# Single Mutations in a Minibinder Directed at TrbK

The target was the entry exclusion lipoprotein TrbK from Fibrobacter.

Target sequence: MKNIFLALLVSIPISLTACGDSPEKFVNDVVDSGIKCETHEYDQAKCNQLVAEFKSRNRNFSEEEQNEIRKQVVERFYIELKKLDKKGVKVGSAF

Starting binder sequence: DVIEEILRSEDYKRAIEENREEIERPPASNSMFNYIQLLAELIEGYLEEVRERGRVDPEEREMLIYLLVYLPVLREKLEIIRARRAAEAAAAQ

Co-folded model of the target and the binder:
Amino acid sequence: MKNIFLALLVSIPISLTACGDSPEKFVNDVVDSGIKCETHEYDQAKCNQLVAEFKSRNRNFSEEEQNEIRKQVVERFYIELKKLDKKGVKVGSAF
Amino acid sequence: DVIEEILRSEDYKRAIEENREEIERPPASNSMFNYIQLLAELIEGYLEEVRERGRVDPEEREMLIYLLVYLPVLREKLEIIRARRAAEAAAAQ
């Protein structure tokens, strides 16, 4: 690992999120819901609602946190989309 | 620019060929527009961060190639969905 942002993220205690939200929890929620939307486990109305909620939640994070969230979401989606490809679900076909 | 190096690379050209069928596939029904837009925006922001950083870490390269194949696909799908919605709105009037 050569990215100093990842090192900073690891050193930040998760306990900073006593009110129920954290960068890590948010990343997990965005990625998990995105896969469920991609595989149609969630319908269009649910997915639209979740995107609106994610945009609202993102505003509560600092600019530095938002940058790290973006990086983590992109990295996690890459991993999950590769898994879907192995199962025969083509990347970009479900989107 | 480090992104331009990837776009000229044989790895990128190979990735385009390997994913040609997906690149050319029209989008599914309109259920995903907002999510596709969100993902495209996140990828664009990440690519800008990479450009500002001025280097690509070795562990990032494969992922960046994939994202660079995928981003134009997402953008095209957004335009197609937008056109479908405009046509449907006009027909409903």
């Amino acid at each position: 690992m050569k990215n100093i942002f990842l090192a900073l993220l690891v050193s930040i205690p998760i306990s900073l999120t006593a009110c129920g939200d954290s960068p890590e929890k948010f990343v997990n929620d965005v990625v998990d819901s995105g896969i469920k939307c991609e595989t149609h486990e969630y319908d269009q109305a649910k997915c639209n609602q979740l995107v609106a909620e994610f945009k609202s939640r993102n505003r509560n994070f600092s600019e530095e946190e938002q940058n790290e969230i973006r990086k983590q979401v992109v990295e996690r989606f890459y991993i999950e989309l590769k898994k879907l490809d192995k199962k025969g679900v083509k990347v970009g076909s479900a989107f | 620019d480090v992104i331009e190096e990837i776009l000229r690379s044989e790895d990128y050209k190979r990735a385009i060929e390997e994913n040609r069928e997906e690149i050319e596939r029209p989008p599914a029904s309109n259920s995903m527009f907002n999510y596709i837009q969100l993902l495209a925006e996140l990828i664009e922001g990440y690519l800008e961060e990479v450009r500002e950083r001025g280097r690509v870490d070795p562990e990032e390269r494969e992922m960046l190639i994939y994202l660079l194949v995928y981003l134009p696909v997402l953008r095209e799908k957004l335009e197609i969905i937008r056109a479908r919605r405009a046509a449907e709105a006009a027909a409903a009037q």

All structures and effects on binding described here came from calculation, and none from experiment.

1. The first round changed binder tyrosine 66 to lysine, in helix 4, and the mutant underperformed the starting design in silico. The tyrosine had rested against target Tyr78 and Leu81, whereas the lysine kept only Tyr78, and packing shifted elsewhere. The mutation also brought a positive charge near target Lys82, which may have been unfavorable. The starting design remained the running best.

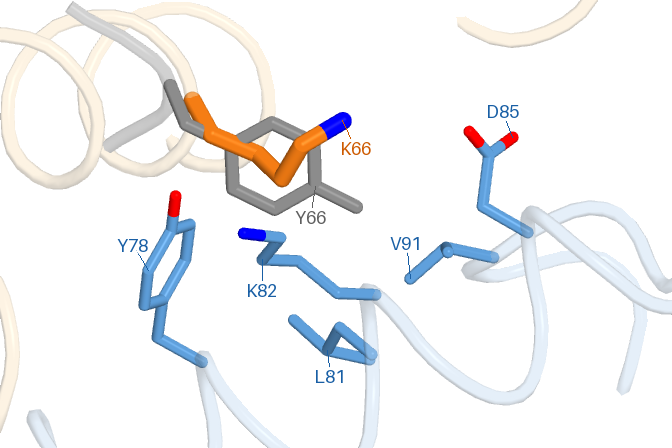
Binder tyrosine 66 (gray) to lysine (orange), with target Tyr78, Leu81, Lys82, Asp85 and Val91 in blue. Here and below, any dashes link polar atoms that lie close in one sampled model; the discussion ignores those that don't recur across predictions.

2. Mutation of leucine 42 to lysine, in binder helix 3, was predicted to be harmful and was dropped. The leucine had lain against target Arg70 and Val73, and the lysine reached only Arg70. Binder Asn34 also lost its hydrogen bond to target Asn48. Exchanging a hydrophobic side chain for a positive one beside an arginine plausibly added repulsion as well as costing packing.

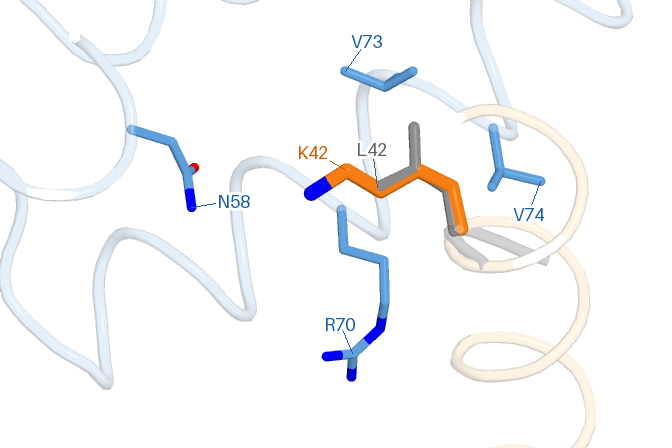
Binder leucine 42 to lysine, with target Asn58, Arg70, Val73 and Val74.

3. Serine 31 to glycine, in the binder loop before helix 3, was far superior by the score and became the running best. The serine had touched target Gln44, while the glycine made a backbone hydrogen bond to target Asn48, as binder Asn34 lost its own bond there. Binder Ser29 gained a hydrogen bond to Gln44, and binder Met32 exchanged target Cys37 for Gln44 and Phe95. Glycine allows backbone angles that other residues resist, and probably let the loop settle better against the target.

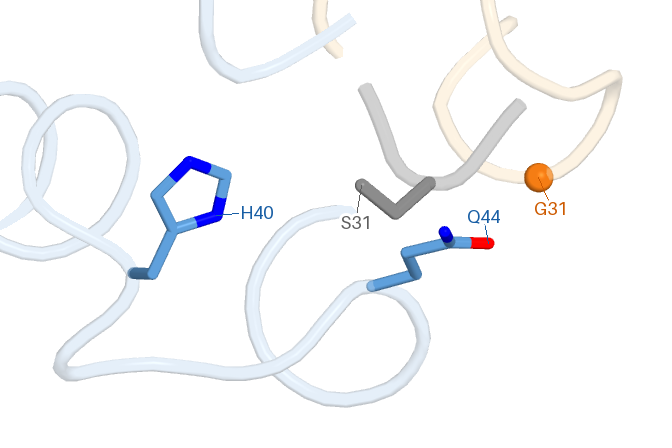
Binder serine 31 to glycine, with target His40 and Gln44.

4. With Gly31 carried forward, changing lysine 77 to glutamine in binder helix 4 gave a design predicted to bind much more weakly. The lysine had leaned on target Phe95; the glutamine instead hydrogen-bonded to the backbone of target Gly92. The binder shifted position, and its Ser29 and Gly31 lost their hydrogen bonds. Lysine's long chain and positive charge can both suit an aromatic ring, and the new bond apparently did not replace them. Lys77 was retained.

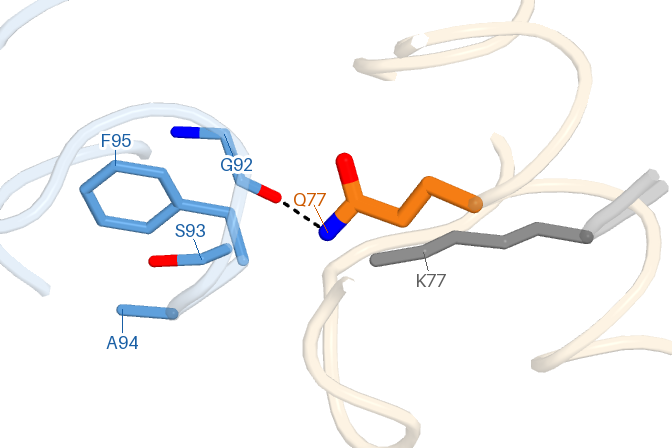
Binder lysine 77 to glutamine, with target Gly92, Ser93, Ala94 and Phe95.

5. Serine 29 to leucine, in the binder loop, was strongly disfavored by the calculation and was discarded. The serine had hydrogen-bonded to target Gln44, but the leucine found no lasting partner. The bonds from binder Gly31 to target Asn48 and from binder Tyr46 to target Glu75 also disappeared. This suggested that the small polar side chain helped hold the loop in place, a role that a larger hydrocarbon could not fill.

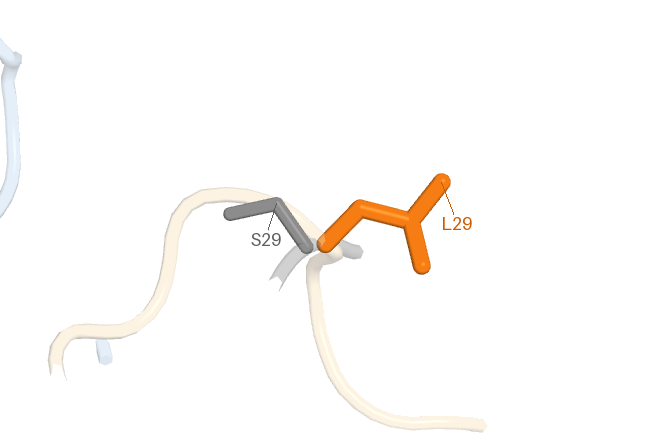
Binder serine 29 to leucine, with the old binder laid onto the new pose and no target residue near enough to draw.

6. When leucine 74 was changed to valine in binder helix 4, the design underperformed by a wide margin in silico. The leucine had reached target Phe95, whereas the valine made no consistent contact with the target, and no other contacts changed. Valine is also hydrophobic, so the likely cause was its shorter reach, perhaps compounded by its lower preference for helices. Leu74 stayed.

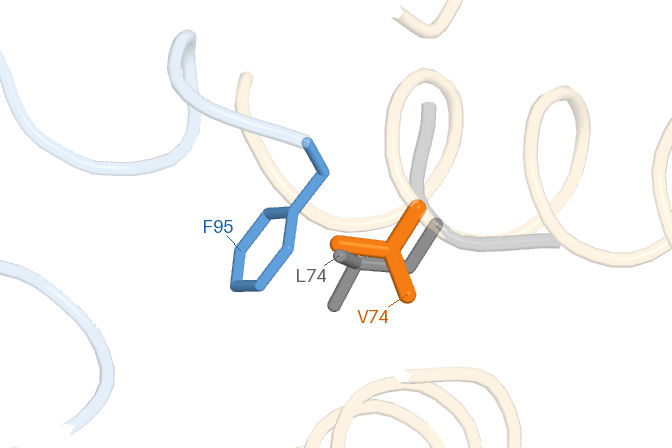
Binder leucine 74 to valine, with target Phe95.

7. Tyrosine 35 to phenylalanine, in binder helix 3, was far inferior by the score and was not kept. The tyrosine had hydrogen-bonded to target Glu38 and the backbone of target Gly34 while touching Cys37, Glu38 and Phe95. The phenylalanine still sat among target Gly34, Cys37, Val51 and Phe95, but made neither bond. Binder Tyr46 also lost its bond to target Glu75, and binder Leu74 parted from Phe95. Since only a hydroxyl had been removed, that group appeared to be an important anchor.

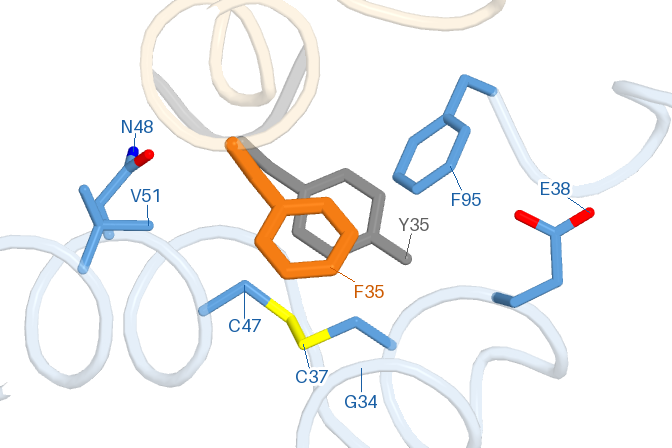
Binder tyrosine 35 to phenylalanine, with target residues including Gly34, Cys37, Glu38, Val51 and Phe95.

8. Changing alanine 28 to lysine in the binder loop produced a design predicted to bind more tightly, which became the running best. The alanine had shared a backbone-to-backbone hydrogen bond with target Phe95. The lysine instead packed against Phe95 and hydrogen-bonded to the backbone of target Ser93. Binder Tyr70 gained target Leu81 and Phe95, and binder Tyr35 gained target Cys47, although binder Leu39 lost Phe95. A long chain ending in a hydrogen-bond donor seemed well matched to an aromatic ring beside accessible backbone.

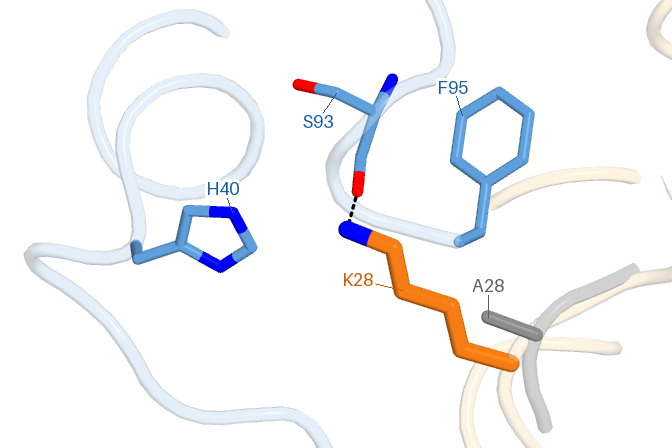
Binder alanine 28 to lysine, with target His40, Ser93 and Phe95.

9. In the binder now carrying Lys28 and Gly31, tyrosine 66 to aspartate was predicted to be harmless but offered no gain, and was not adopted. The tyrosine had covered target Tyr78, Leu81, Lys82 and Val91; the aspartate touched only Tyr78, to which it also hydrogen-bonded. That bond, or a negative charge near Lys82, may have offset the lost packing. The result pointed to charge, more than loss of the ring, as the difficulty in round 1, though the backgrounds differed.

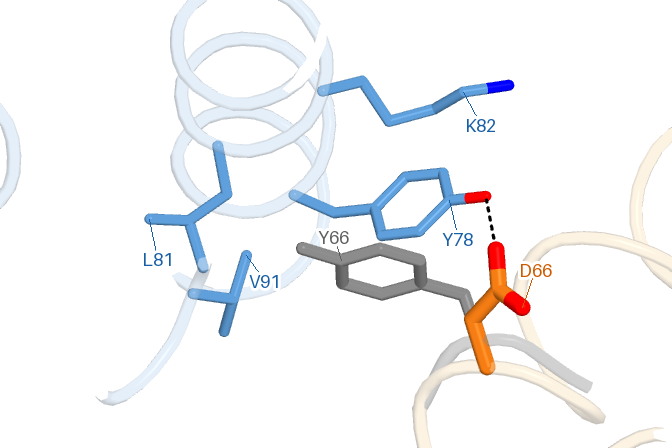
Binder tyrosine 66 to aspartate, with target Tyr78, Leu81, Lys82 and Val91.

10. Binder tyrosine 66 to phenylalanine came out about level with the running best by the score, and tyrosine was kept. The new ring met the same target residues as the old: Tyr78, Leu81, Lys82 and Val91. Unlike the hydroxyl of binder Tyr35, this one had made no hydrogen bond to the target, which probably explained why the same substitution was tolerated here.

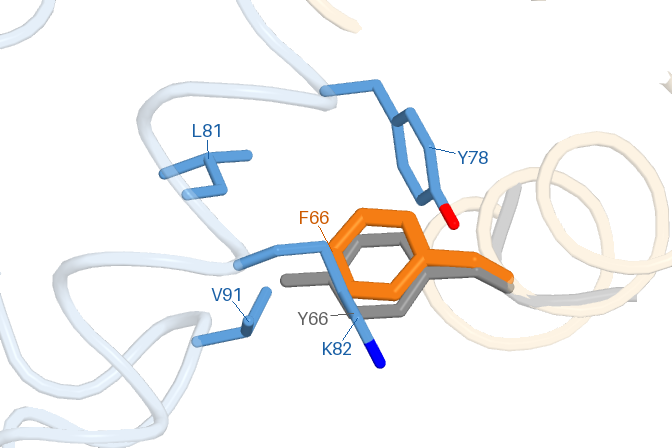
Binder tyrosine 66 to phenylalanine, beside target Tyr78, Leu81, Lys82 and Val91.

11. Tyrosine 46 to leucine, in binder helix 3, was neither favored nor disfavored by the calculation, so the running best stood. The leucine preserved the packing against target Lys71 and Val74 but gave up all contact with target Glu75, including the hydrogen bond. That bond therefore appeared dispensable, and its disappearance was unlikely to have been the main cause of the declines in rounds 5 and 7.

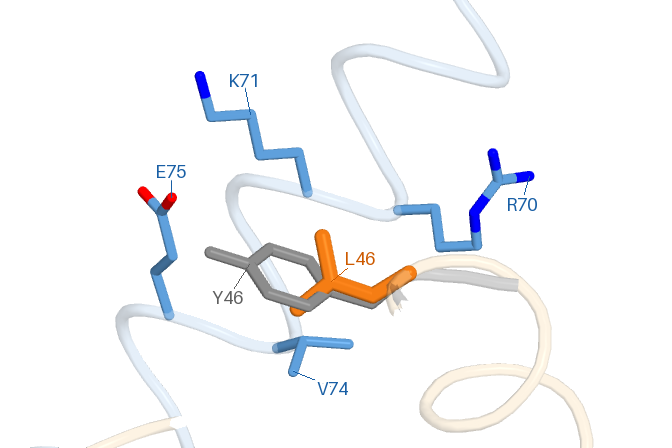
Binder tyrosine 46 to leucine, with target Arg70, Lys71, Val74 and Glu75.

12. Mutation of lysine 28 to proline in the binder loop was predicted to weaken binding and was set aside. The proline still touched target Phe95 but, having no hydrogen-bond donor, lost the bond to the backbone of target Ser93. Binder Met32 and Tyr35 lost Phe95, while binder Leu39 and Lys77 formed new interactions with it. The missing bond and a stiffer loop may both have contributed.

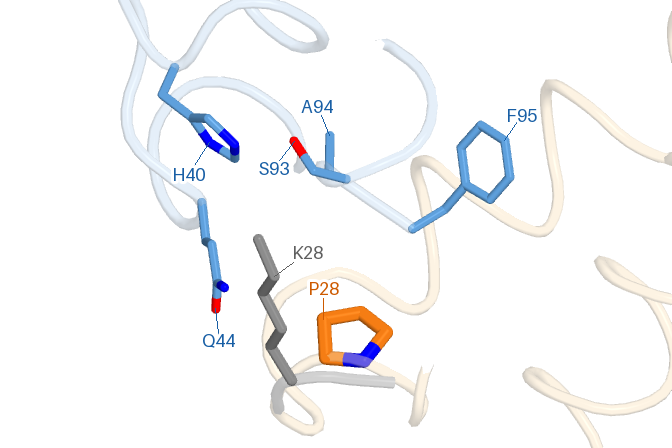
Binder lysine 28 to proline, with target His40, Gln44, Ser93, Ala94 and Phe95.

13. Glutamate 22 to methionine, in binder helix 2, underperformed the running best in silico and was not carried forward. The glutamate had only grazed target Val91, Gly92 and Ser93. The methionine packed against Val91, and binder Arg25 gained interactions with the same target loop. However, binder Asn34 lost its hold on target Asn48, and binder Tyr35 its hydrogen bond to target Glu38. Added contact at the edge may thus have come at the expense of more valuable polar bonds.

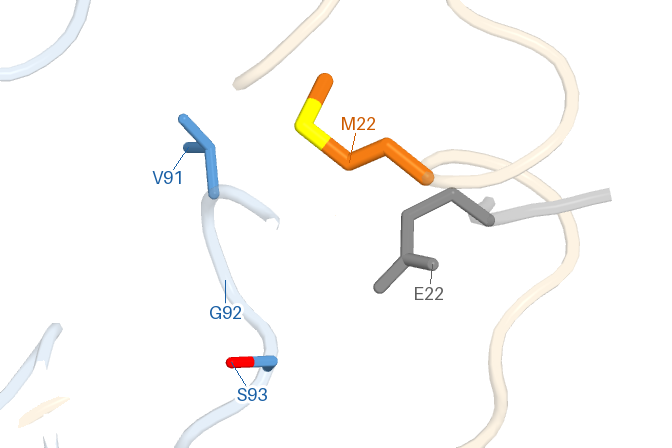
Binder glutamate 22 to methionine, with target Val91, Gly92 and Ser93.

14. Changing binder tyrosine 46 to histidine made little difference by the score, and the running best was unchanged. Like leucine before it, the histidine stayed against target Lys71 and Val74 and lost target Glu75. As both an aliphatic side chain and a polar ring were tolerated, the position seemed to depend little on exact chemistry, at least while Lys71 and Val74 remained covered.

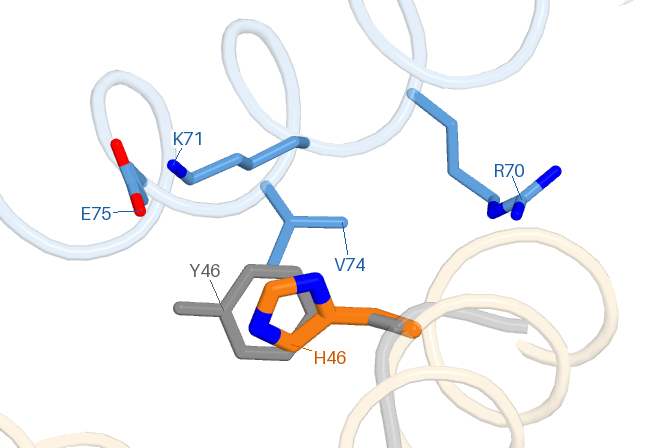
Binder tyrosine 46 to histidine, with target Arg70, Lys71, Val74 and Glu75.

15. Asparagine 34 to histidine, in binder helix 3, was predicted to be neutral and was not adopted. Both residues lay against target Asn48 and Val51 and made a backbone hydrogen bond to Asn48. A bond formed by the main chain can survive a change of side chain, which probably accounted for the tolerance.

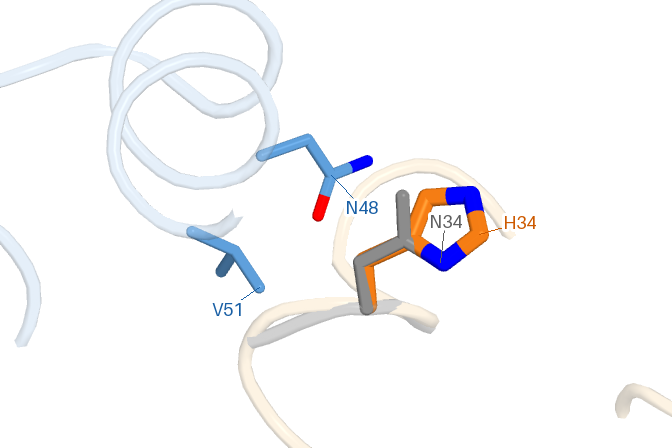
Binder asparagine 34 to histidine, with target Asn48 and Val51.

16. Binder lysine 77 to threonine was predicted to be very harmful and was rejected. The threonine touched target Phe95, as the lysine had, so the local contact did not explain the result. Elsewhere, binder Met32 lost Phe95, binder Tyr35 lost target Cys47, and binder Tyr46 lost its bond to target Glu75. Together with round 4, this suggested a need for lysine's length, its charge, or both.

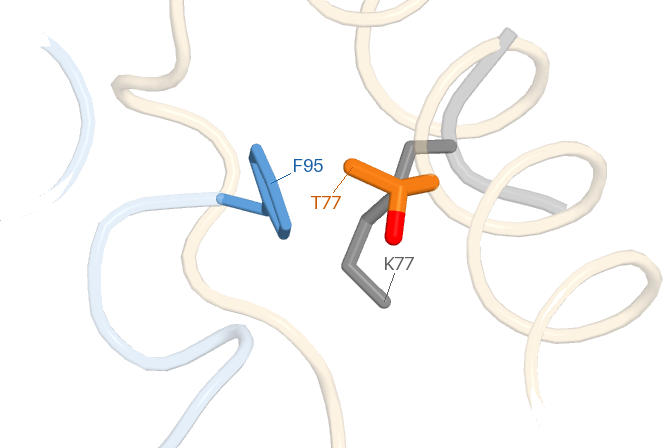
Binder lysine 77 to threonine, with target Phe95.

17. Binder tyrosine 66 to tryptophan performed about as well as the running best in silico and did not replace it. The larger ring kept target Tyr78, Leu81 and Val91 but no longer met Lys82. This patch apparently had room for additional aromatic bulk without rewarding it.

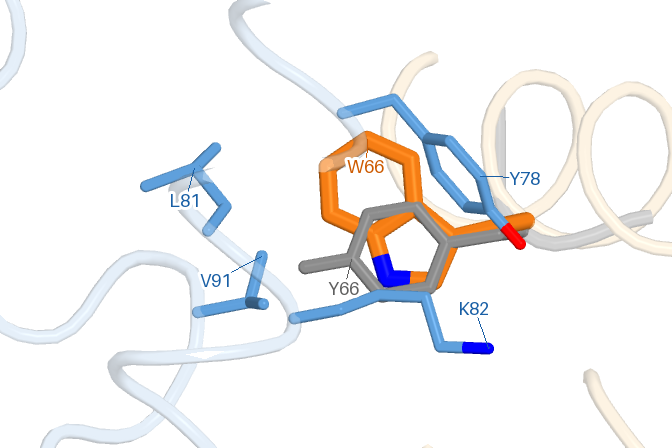
Binder tyrosine 66 to tryptophan, with target Tyr78, Leu81, Lys82 and Val91.

The best design overall was that of round 8, which combined serine 31 to glycine with alanine 28 to lysine. It was far superior to the starting design by the score, and its interface was predicted with confidence.

Final binder sequence: DVIEEILRSEDYKRAIEENREEIERPPKSNGMFNYIQLLAELIEGYLEEVRERGRVDPEEREMLIYLLVYLPVLREKLEIIRARRAAEAAAAQ

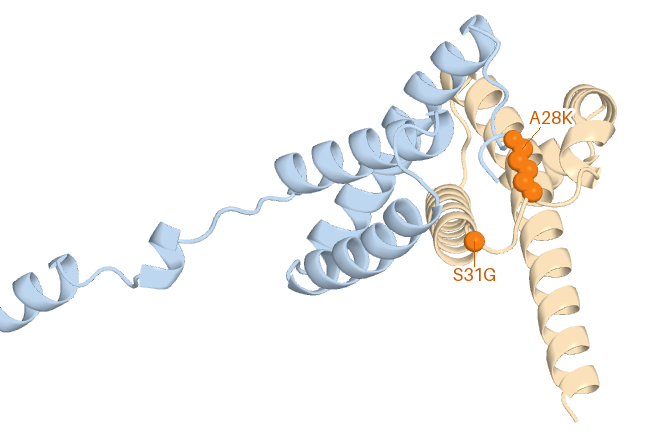
The final complex, with the target in pale blue, the binder in pale orange and the side chains that differ from the start as orange spheres.

The predictions favored a binder that surrounded target Phe95 while hydrogen-bonding to the target region from Gly34 to Asn48. Both gains arose in the binder loop before helix 3. There the preferred residues were a lysine at position 28, long enough to meet target Phe95 and the Ser93 backbone, a small polar serine at 29 facing target Gln44, and a flexible glycine at 31. In the binder helices, the calculation favored a tyrosine at 35, with its hydroxyl available to target Gly34 and Glu38, together with a leucine at 74 and a lysine at 77 against Phe95. Binder Met32, Ile36 and Tyr70 also lined Phe95 in the model, but were never varied.

Binder positions 34, 46 and 66 were more permissive. Histidine was tolerated at 34, leucine or histidine at 46, and phenylalanine, tryptophan or aspartate at 66, although none brought a predicted gain. The predictions disfavored lysine at binder positions 42 and 66, near target Arg70 and Lys82 respectively, as well as proline at 28 and methionine at 22. They weighed most heavily against removing the hydrogen-bonding hydroxyls at binder positions 29 and 35, and against shortening the side chains at 74 and 77 that faced target Phe95.